Biochemist: The target is a subtilisin inhibitor domain-containing protein from Amycolatopsis.

Target sequence: MPFSTIAAIATMLAVTAPAQPAASMTLTLRSDSGPIASVTLECDPAGGSHPEAERACTTLAAADGDFRRLKAEPRMCPMIYAPVTALAYGHWHGRPVAFHQSYPNRCVASSQTAGVFAFAD

Starting minibinder: DDDDEEYASKKIRKYMIKFIKMLLKGKSKSTQRKFFKKELKKYKNDRIKQALKFMLHLIDNKSDDKIYNILMMNLKQ

Structural biologist: All the structures and binding effects here are computed predictions, not experimental measurements.

Biochemist: The first candidate is F54V, in the binder's third helix, where phenylalanine rests against the target's M79, P104 and V108. What happens?

Structural biologist: Predicted affinity is lower. Valine keeps target M79 and P104 and adds I80 and Y81, but loses V108, while binder K62 loses its hydrogen bonds. The shorter side chain may seat the helix differently. The starting sequence remains the working design.

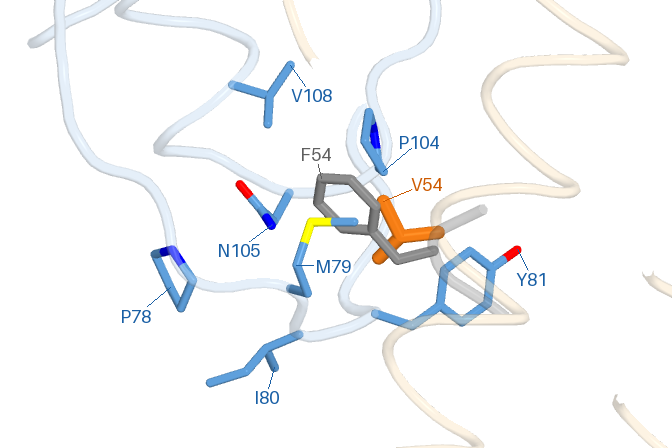
F54V, with the old side chain gray, the new one orange, and target residues including M79, P104 and V108 blue. Only one of the repeated predictions is pictured each time, with dashes for its possible hydrogen bonds; the text counts only contacts that most of the models share.

Biochemist: What about N61E? This third-helix asparagine only grazes target Q101 and S102.

Structural biologist: That candidate is expected to be a much weaker binder. Glutamate hydrogen-bonds to target Q101, but binder K62 loses its bonds to Q101 and the S102 backbone. The new negative charge may disturb that polar arrangement.

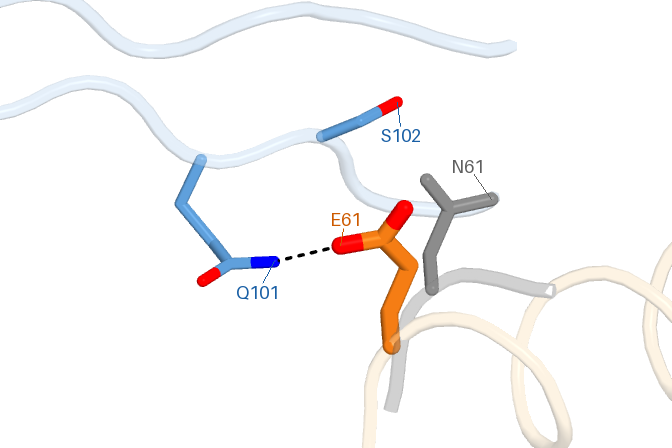
N61E beside target Q101 and S102.

Biochemist: H57Y replaces a third-helix histidine that touches target Y81, S102, Y103 and P104, and hydrogen-bonds to S102 and the Y103 backbone. How does it fare?

Structural biologist: Predicted affinity is far lower, and the binder cannot be placed reliably, so its new contacts are unknown. Tyrosine is probably too large to reproduce histidine's fit and bonding geometry.

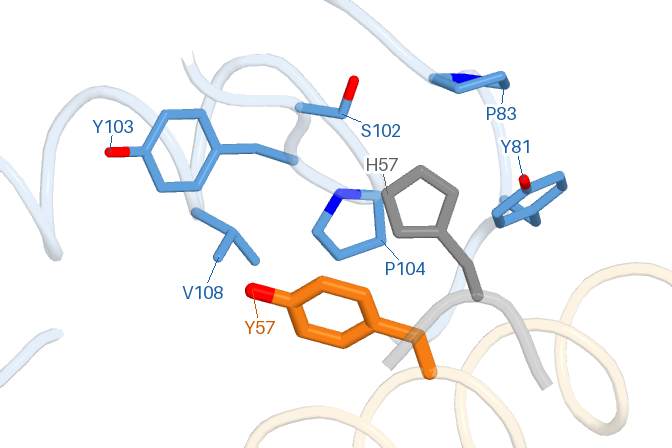
H57Y with target Y81, S102, Y103 and P104.

Biochemist: And Q50F? Earlier in that helix, glutamine lies against target Y81 and hydrogen-bonds to its backbone.

Structural biologist: A much weaker binder is expected, with no dependable bound structure. Phenylalanine's side chain cannot make that hydrogen bond, which may be the cost.

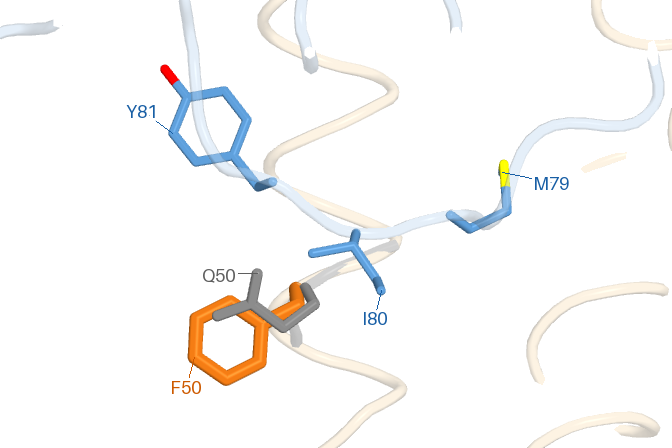
Q50F near target M79, I80 and Y81.

Biochemist: K62Y sits in a binder loop. Lysine hydrogen-bonds to target Q101 and the S102 backbone, and leans on Y103. What does tyrosine do?

Structural biologist: It leaves predicted affinity far lower. The ring retains only the contact with target Y103. Hydrogen bonds also vanish from binder H57 to target S102 and from binder N74 to the target's C77 backbone, suggesting a disturbance that spreads beyond the loop.

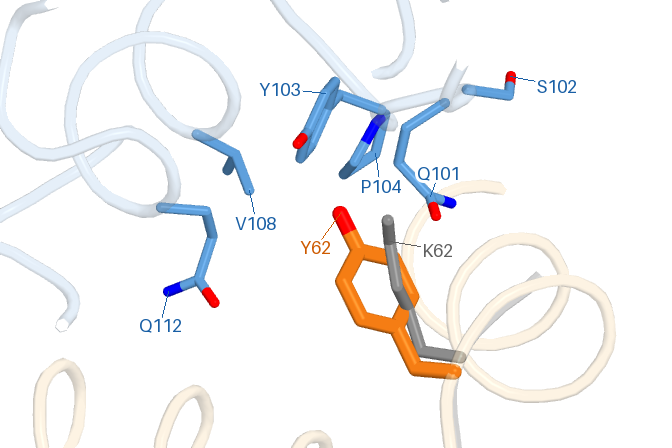
K62Y with target Q101, S102 and Y103.

Biochemist: Q50I returns to the glutamine bonded to the backbone of target Y81. What is the result?

Structural biologist: Predicted affinity is much lower, and the binding arrangement is uncertain. Both an aromatic and a branched replacement fare poorly, so glutamine's polar tip probably matters.

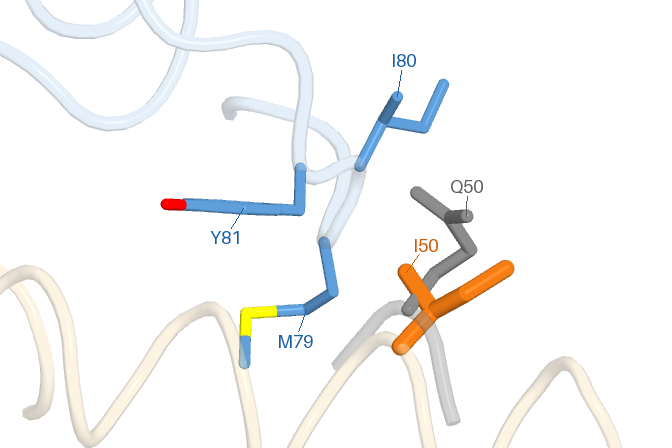
Q50I alongside target M79, I80 and Y81.

Biochemist: How about L58F, at the third-helix leucine touching target P104?

Structural biologist: Predicted affinity is about the same. Phenylalanine still meets target P104. Binder K62 loses its hydrogen bonds, while binder K66 and M73 pick up target Q112 and R75 respectively, perhaps in compensation. Leucine stays.

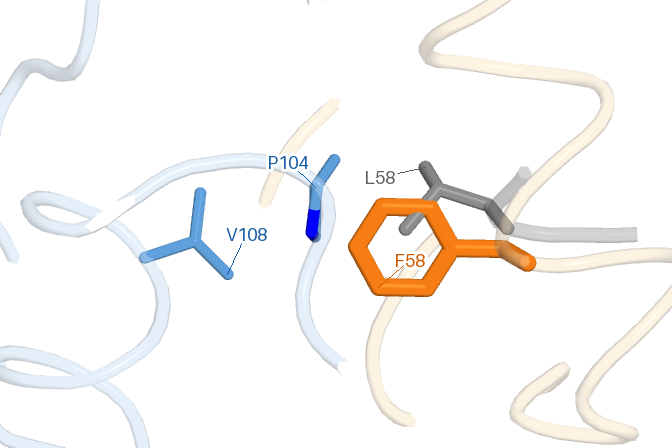
L58F near target P104 and V108.

Biochemist: K62F replaces the loop lysine that bonds to target Q101 and S102 and touches Y103. How does it compare?

Structural biologist: It is expected to be a stronger binder and becomes the working design. The ring lies against target Q101 and Y103. Binder H57 gains a hydrogen bond to the target's S102 backbone, and the backbone of binder N61 gains one to target Q101. Tyrosine differs only by a hydroxyl, so this spot seems to suit a ring but not that extra polar bulk.

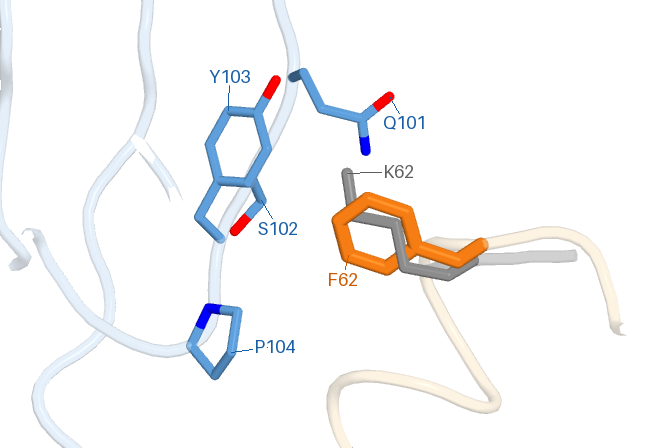
K62F with target Q101, S102, Y103 and P104.

Biochemist: With F62 in place, what does M16L do? This first-helix methionine contacts target M79.

Structural biologist: Predicted affinity hardly moves. Leucine also reaches target M79, so either hydrophobic side chain appears adequate. The edit is not kept.

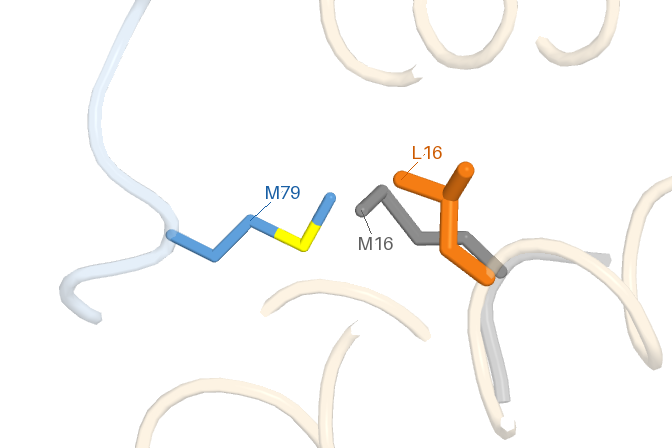
M16L beside target M79.

Biochemist: Suppose F54V is made on this working design, where the ring still touches target M79, P104 and V108?

Structural biologist: This time predicted affinity is similar, and F54 stays. Valine again trades target V108 for I80 and Y81, and binder H57 loses its bonds to the target backbone. Perhaps the earlier penalty depends on having lysine at binder position 62: an edit's effect can change with its surroundings.

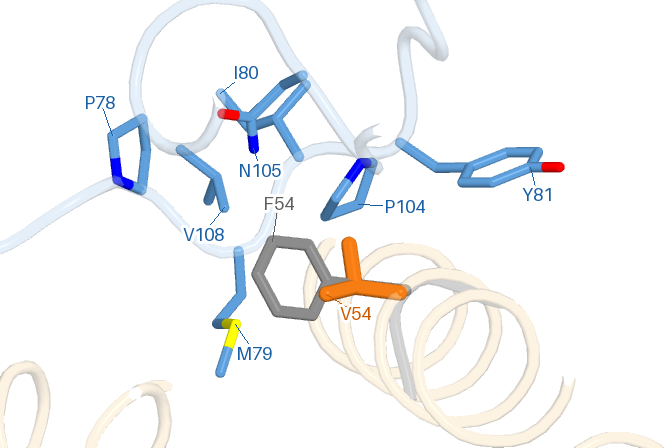
F54V among target M79, I80, Y81, P104 and V108.

Biochemist: And M73I, in the fourth helix, where methionine meets target P74?

Structural biologist: The candidate is expected to bind about equally well. Isoleucine keeps target P74 and adds R75, apparently too little to matter, so methionine remains.

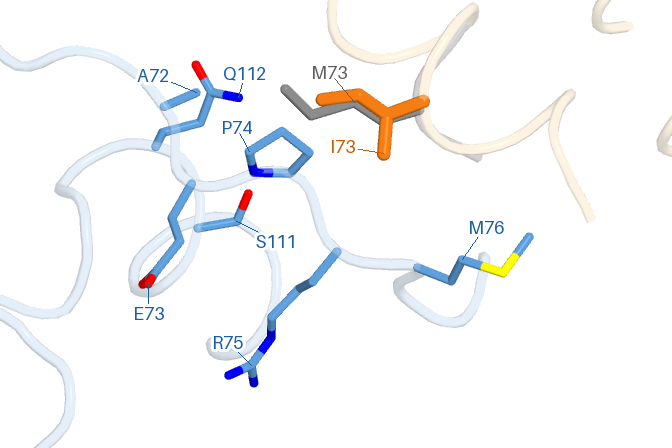
M73I near target P74 and R75.

Biochemist: N61T changes the asparagine whose backbone now hydrogen-bonds to target Q101. What follows?

Structural biologist: A weaker binder is expected. Threonine touches target S102 but lacks the Q101 bond, and binder H57 loses its bonds to the backbones of target S102 and Y103. Threonine branches close to the main chain, which may distort this end of the helix.

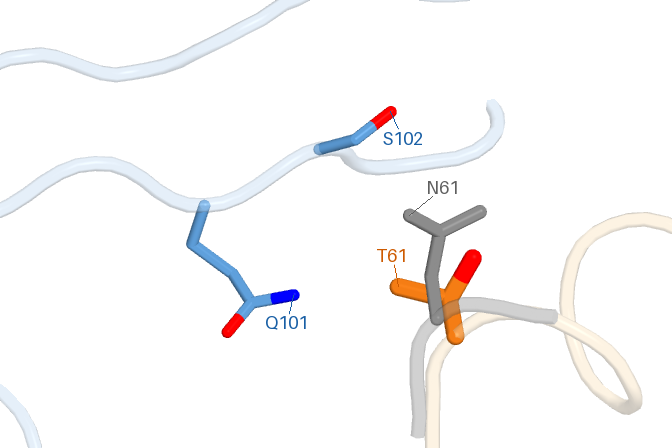
N61T beside target Q101 and S102.

Biochemist: F54W enlarges the ring that sits on target M79, P104 and V108. What is the effect?

Structural biologist: Predicted affinity is lower. Tryptophan touches the same residues, and binder H57 even gains a hydrogen bond to target Y81, so the contacts do not explain it. The larger ring may fit less comfortably.

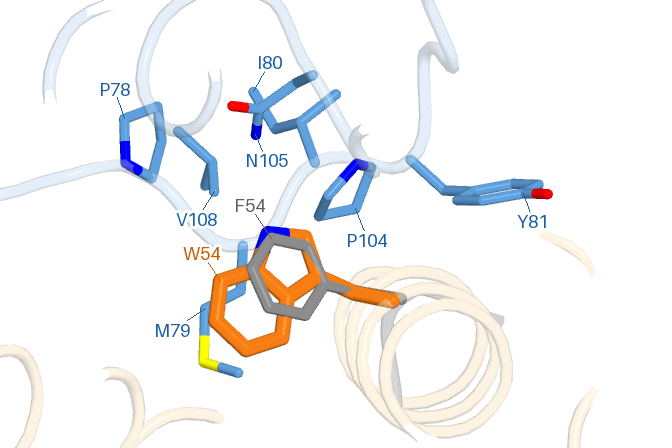
F54W with target M79, P104 and V108.

Biochemist: What of I12M, at a first-helix isoleucine touching target M79?

Structural biologist: There is little change in predicted affinity. Methionine preserves the contact, and binder A51 gains packing and a backbone hydrogen bond with target M79, without evident benefit. I12 is retained.

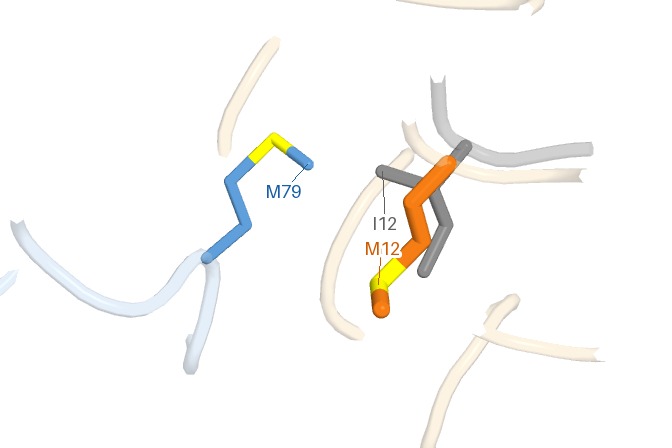
I12M next to target M79.

Biochemist: N74F is in the fourth helix. Asparagine hydrogen-bonds to the target's C77 backbone and touches M79. How does that turn out?

Structural biologist: Predicted affinity is higher, and the edit joins K62F in the working design. The ring spreads across target C77, P78, M79 and V108, while target M79 gains contact with binder A51 and loses binder I12. Covering this nonpolar patch probably repays the lost hydrogen bond.

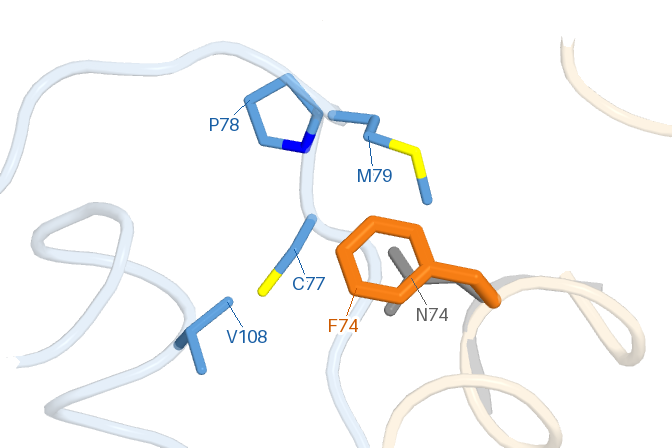
N74F with target C77, P78, M79 and V108.

Biochemist: With both edits present, what does F54V do? The ring's partners are still target M79, P104 and V108.

Structural biologist: Predicted affinity is essentially level, and F54 is kept. Valine again contacts target M79, I80, Y81 and P104. Binder M55 leaves target M79, and binder Q77 gains target C77. Binder F74 also covers target V108, which may make valine's shorter reach tolerable.

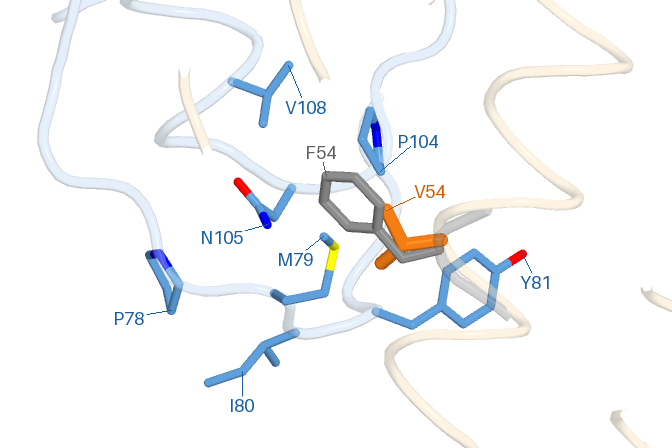
F54V amid target M79, I80, Y81, P104 and V108.

Biochemist: And D4E, at a first-helix aspartate with no lasting target contact?

Structural biologist: Comparable binding is expected. Glutamate keeps the charge and likewise stays clear of the target, so D4 remains.

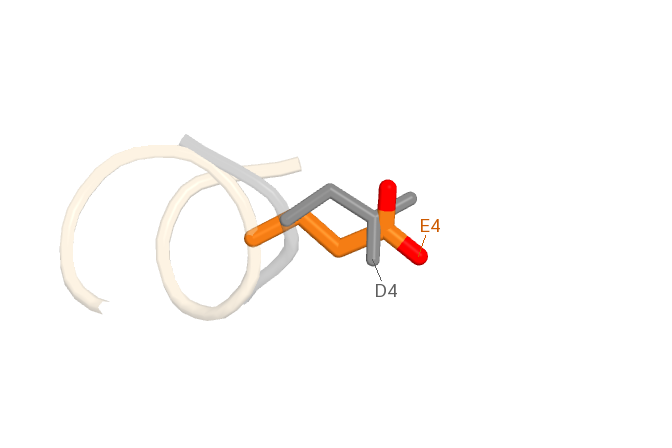
D4E, with no target residue near enough to show.

Biochemist: D2I swaps another first-helix aspartate, also off the interface, for a hydrophobic residue. Does that register?

Structural biologist: Predicted affinity is much the same, presumably because isoleucine finds no target surface to cover. It is not carried forward.

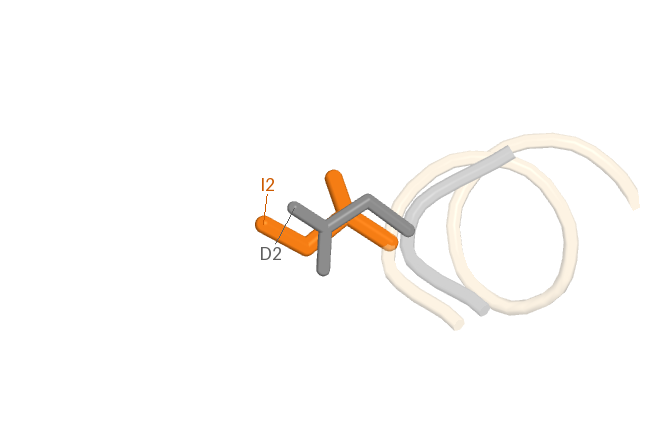
D2I, with no target residue in drawing range.

Biochemist: What about M72I? This fourth-helix methionine has no consistent partner on the target.

Structural biologist: The candidate is expected to be a similar binder. Isoleucine does not engage the target either, which likely explains it, and methionine stays.

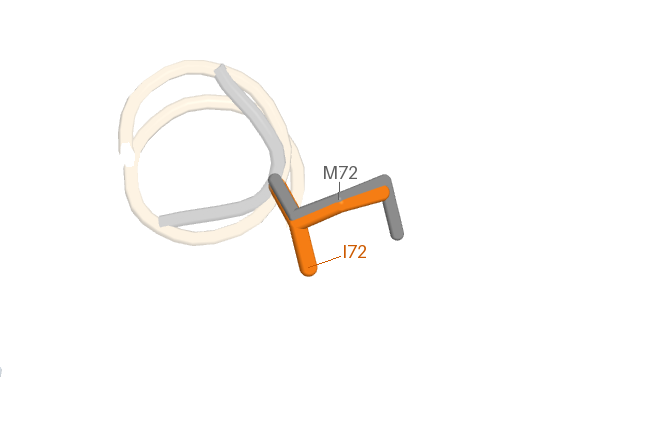
M72I, without any target residue close enough to appear.

Biochemist: Which design is best overall?

Structural biologist: The one carrying K62F and N74F. It has a confidently modelled interface and is expected to be a much stronger binder than the start.

Final sequence: DDDDEEYASKKIRKYMIKFIKMLLKGKSKSTQRKFFKKELKKYKNDRIKQALKFMLHLIDNFSDDKIYNILMMFLKQ

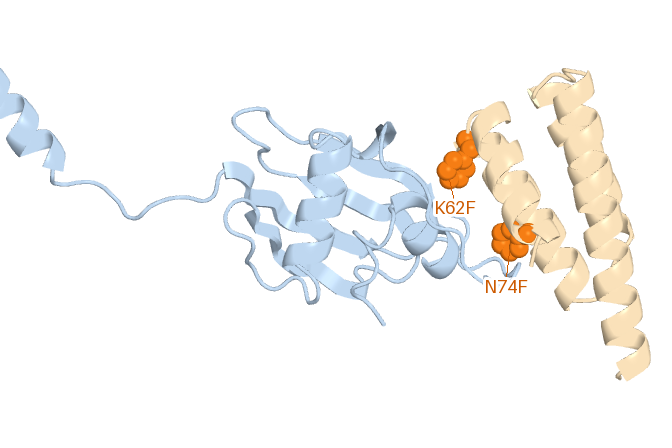
The final complex, with the target pale blue, the binder pale orange, and the K62F and N74F side chains as orange spheres.

Biochemist: So what does this target want from a binder?

Structural biologist: The predictions favor nonpolar coverage around well-placed hydrogen bonds. On the binder, that means glutamine at 50 for the backbone of target Y81, and histidine at 57 for target Y81 and S102 through P104. They favor phenylalanine at 62, against target Q101 and Y103, and at 74, over target C77, P78, M79 and V108. Binder position 54 suits phenylalanine against target M79, P104 and V108, with valine matching it only in designs carrying F62.

The hydrophobic swaps tried at binder positions 12, 16, 58 and 73 make little predicted difference, as do the edits away from the interface. The predictions argue against hydrophobic replacements at 50, tyrosine at 57 or 62, tryptophan at 54, and glutamate or threonine in place of asparagine at 61.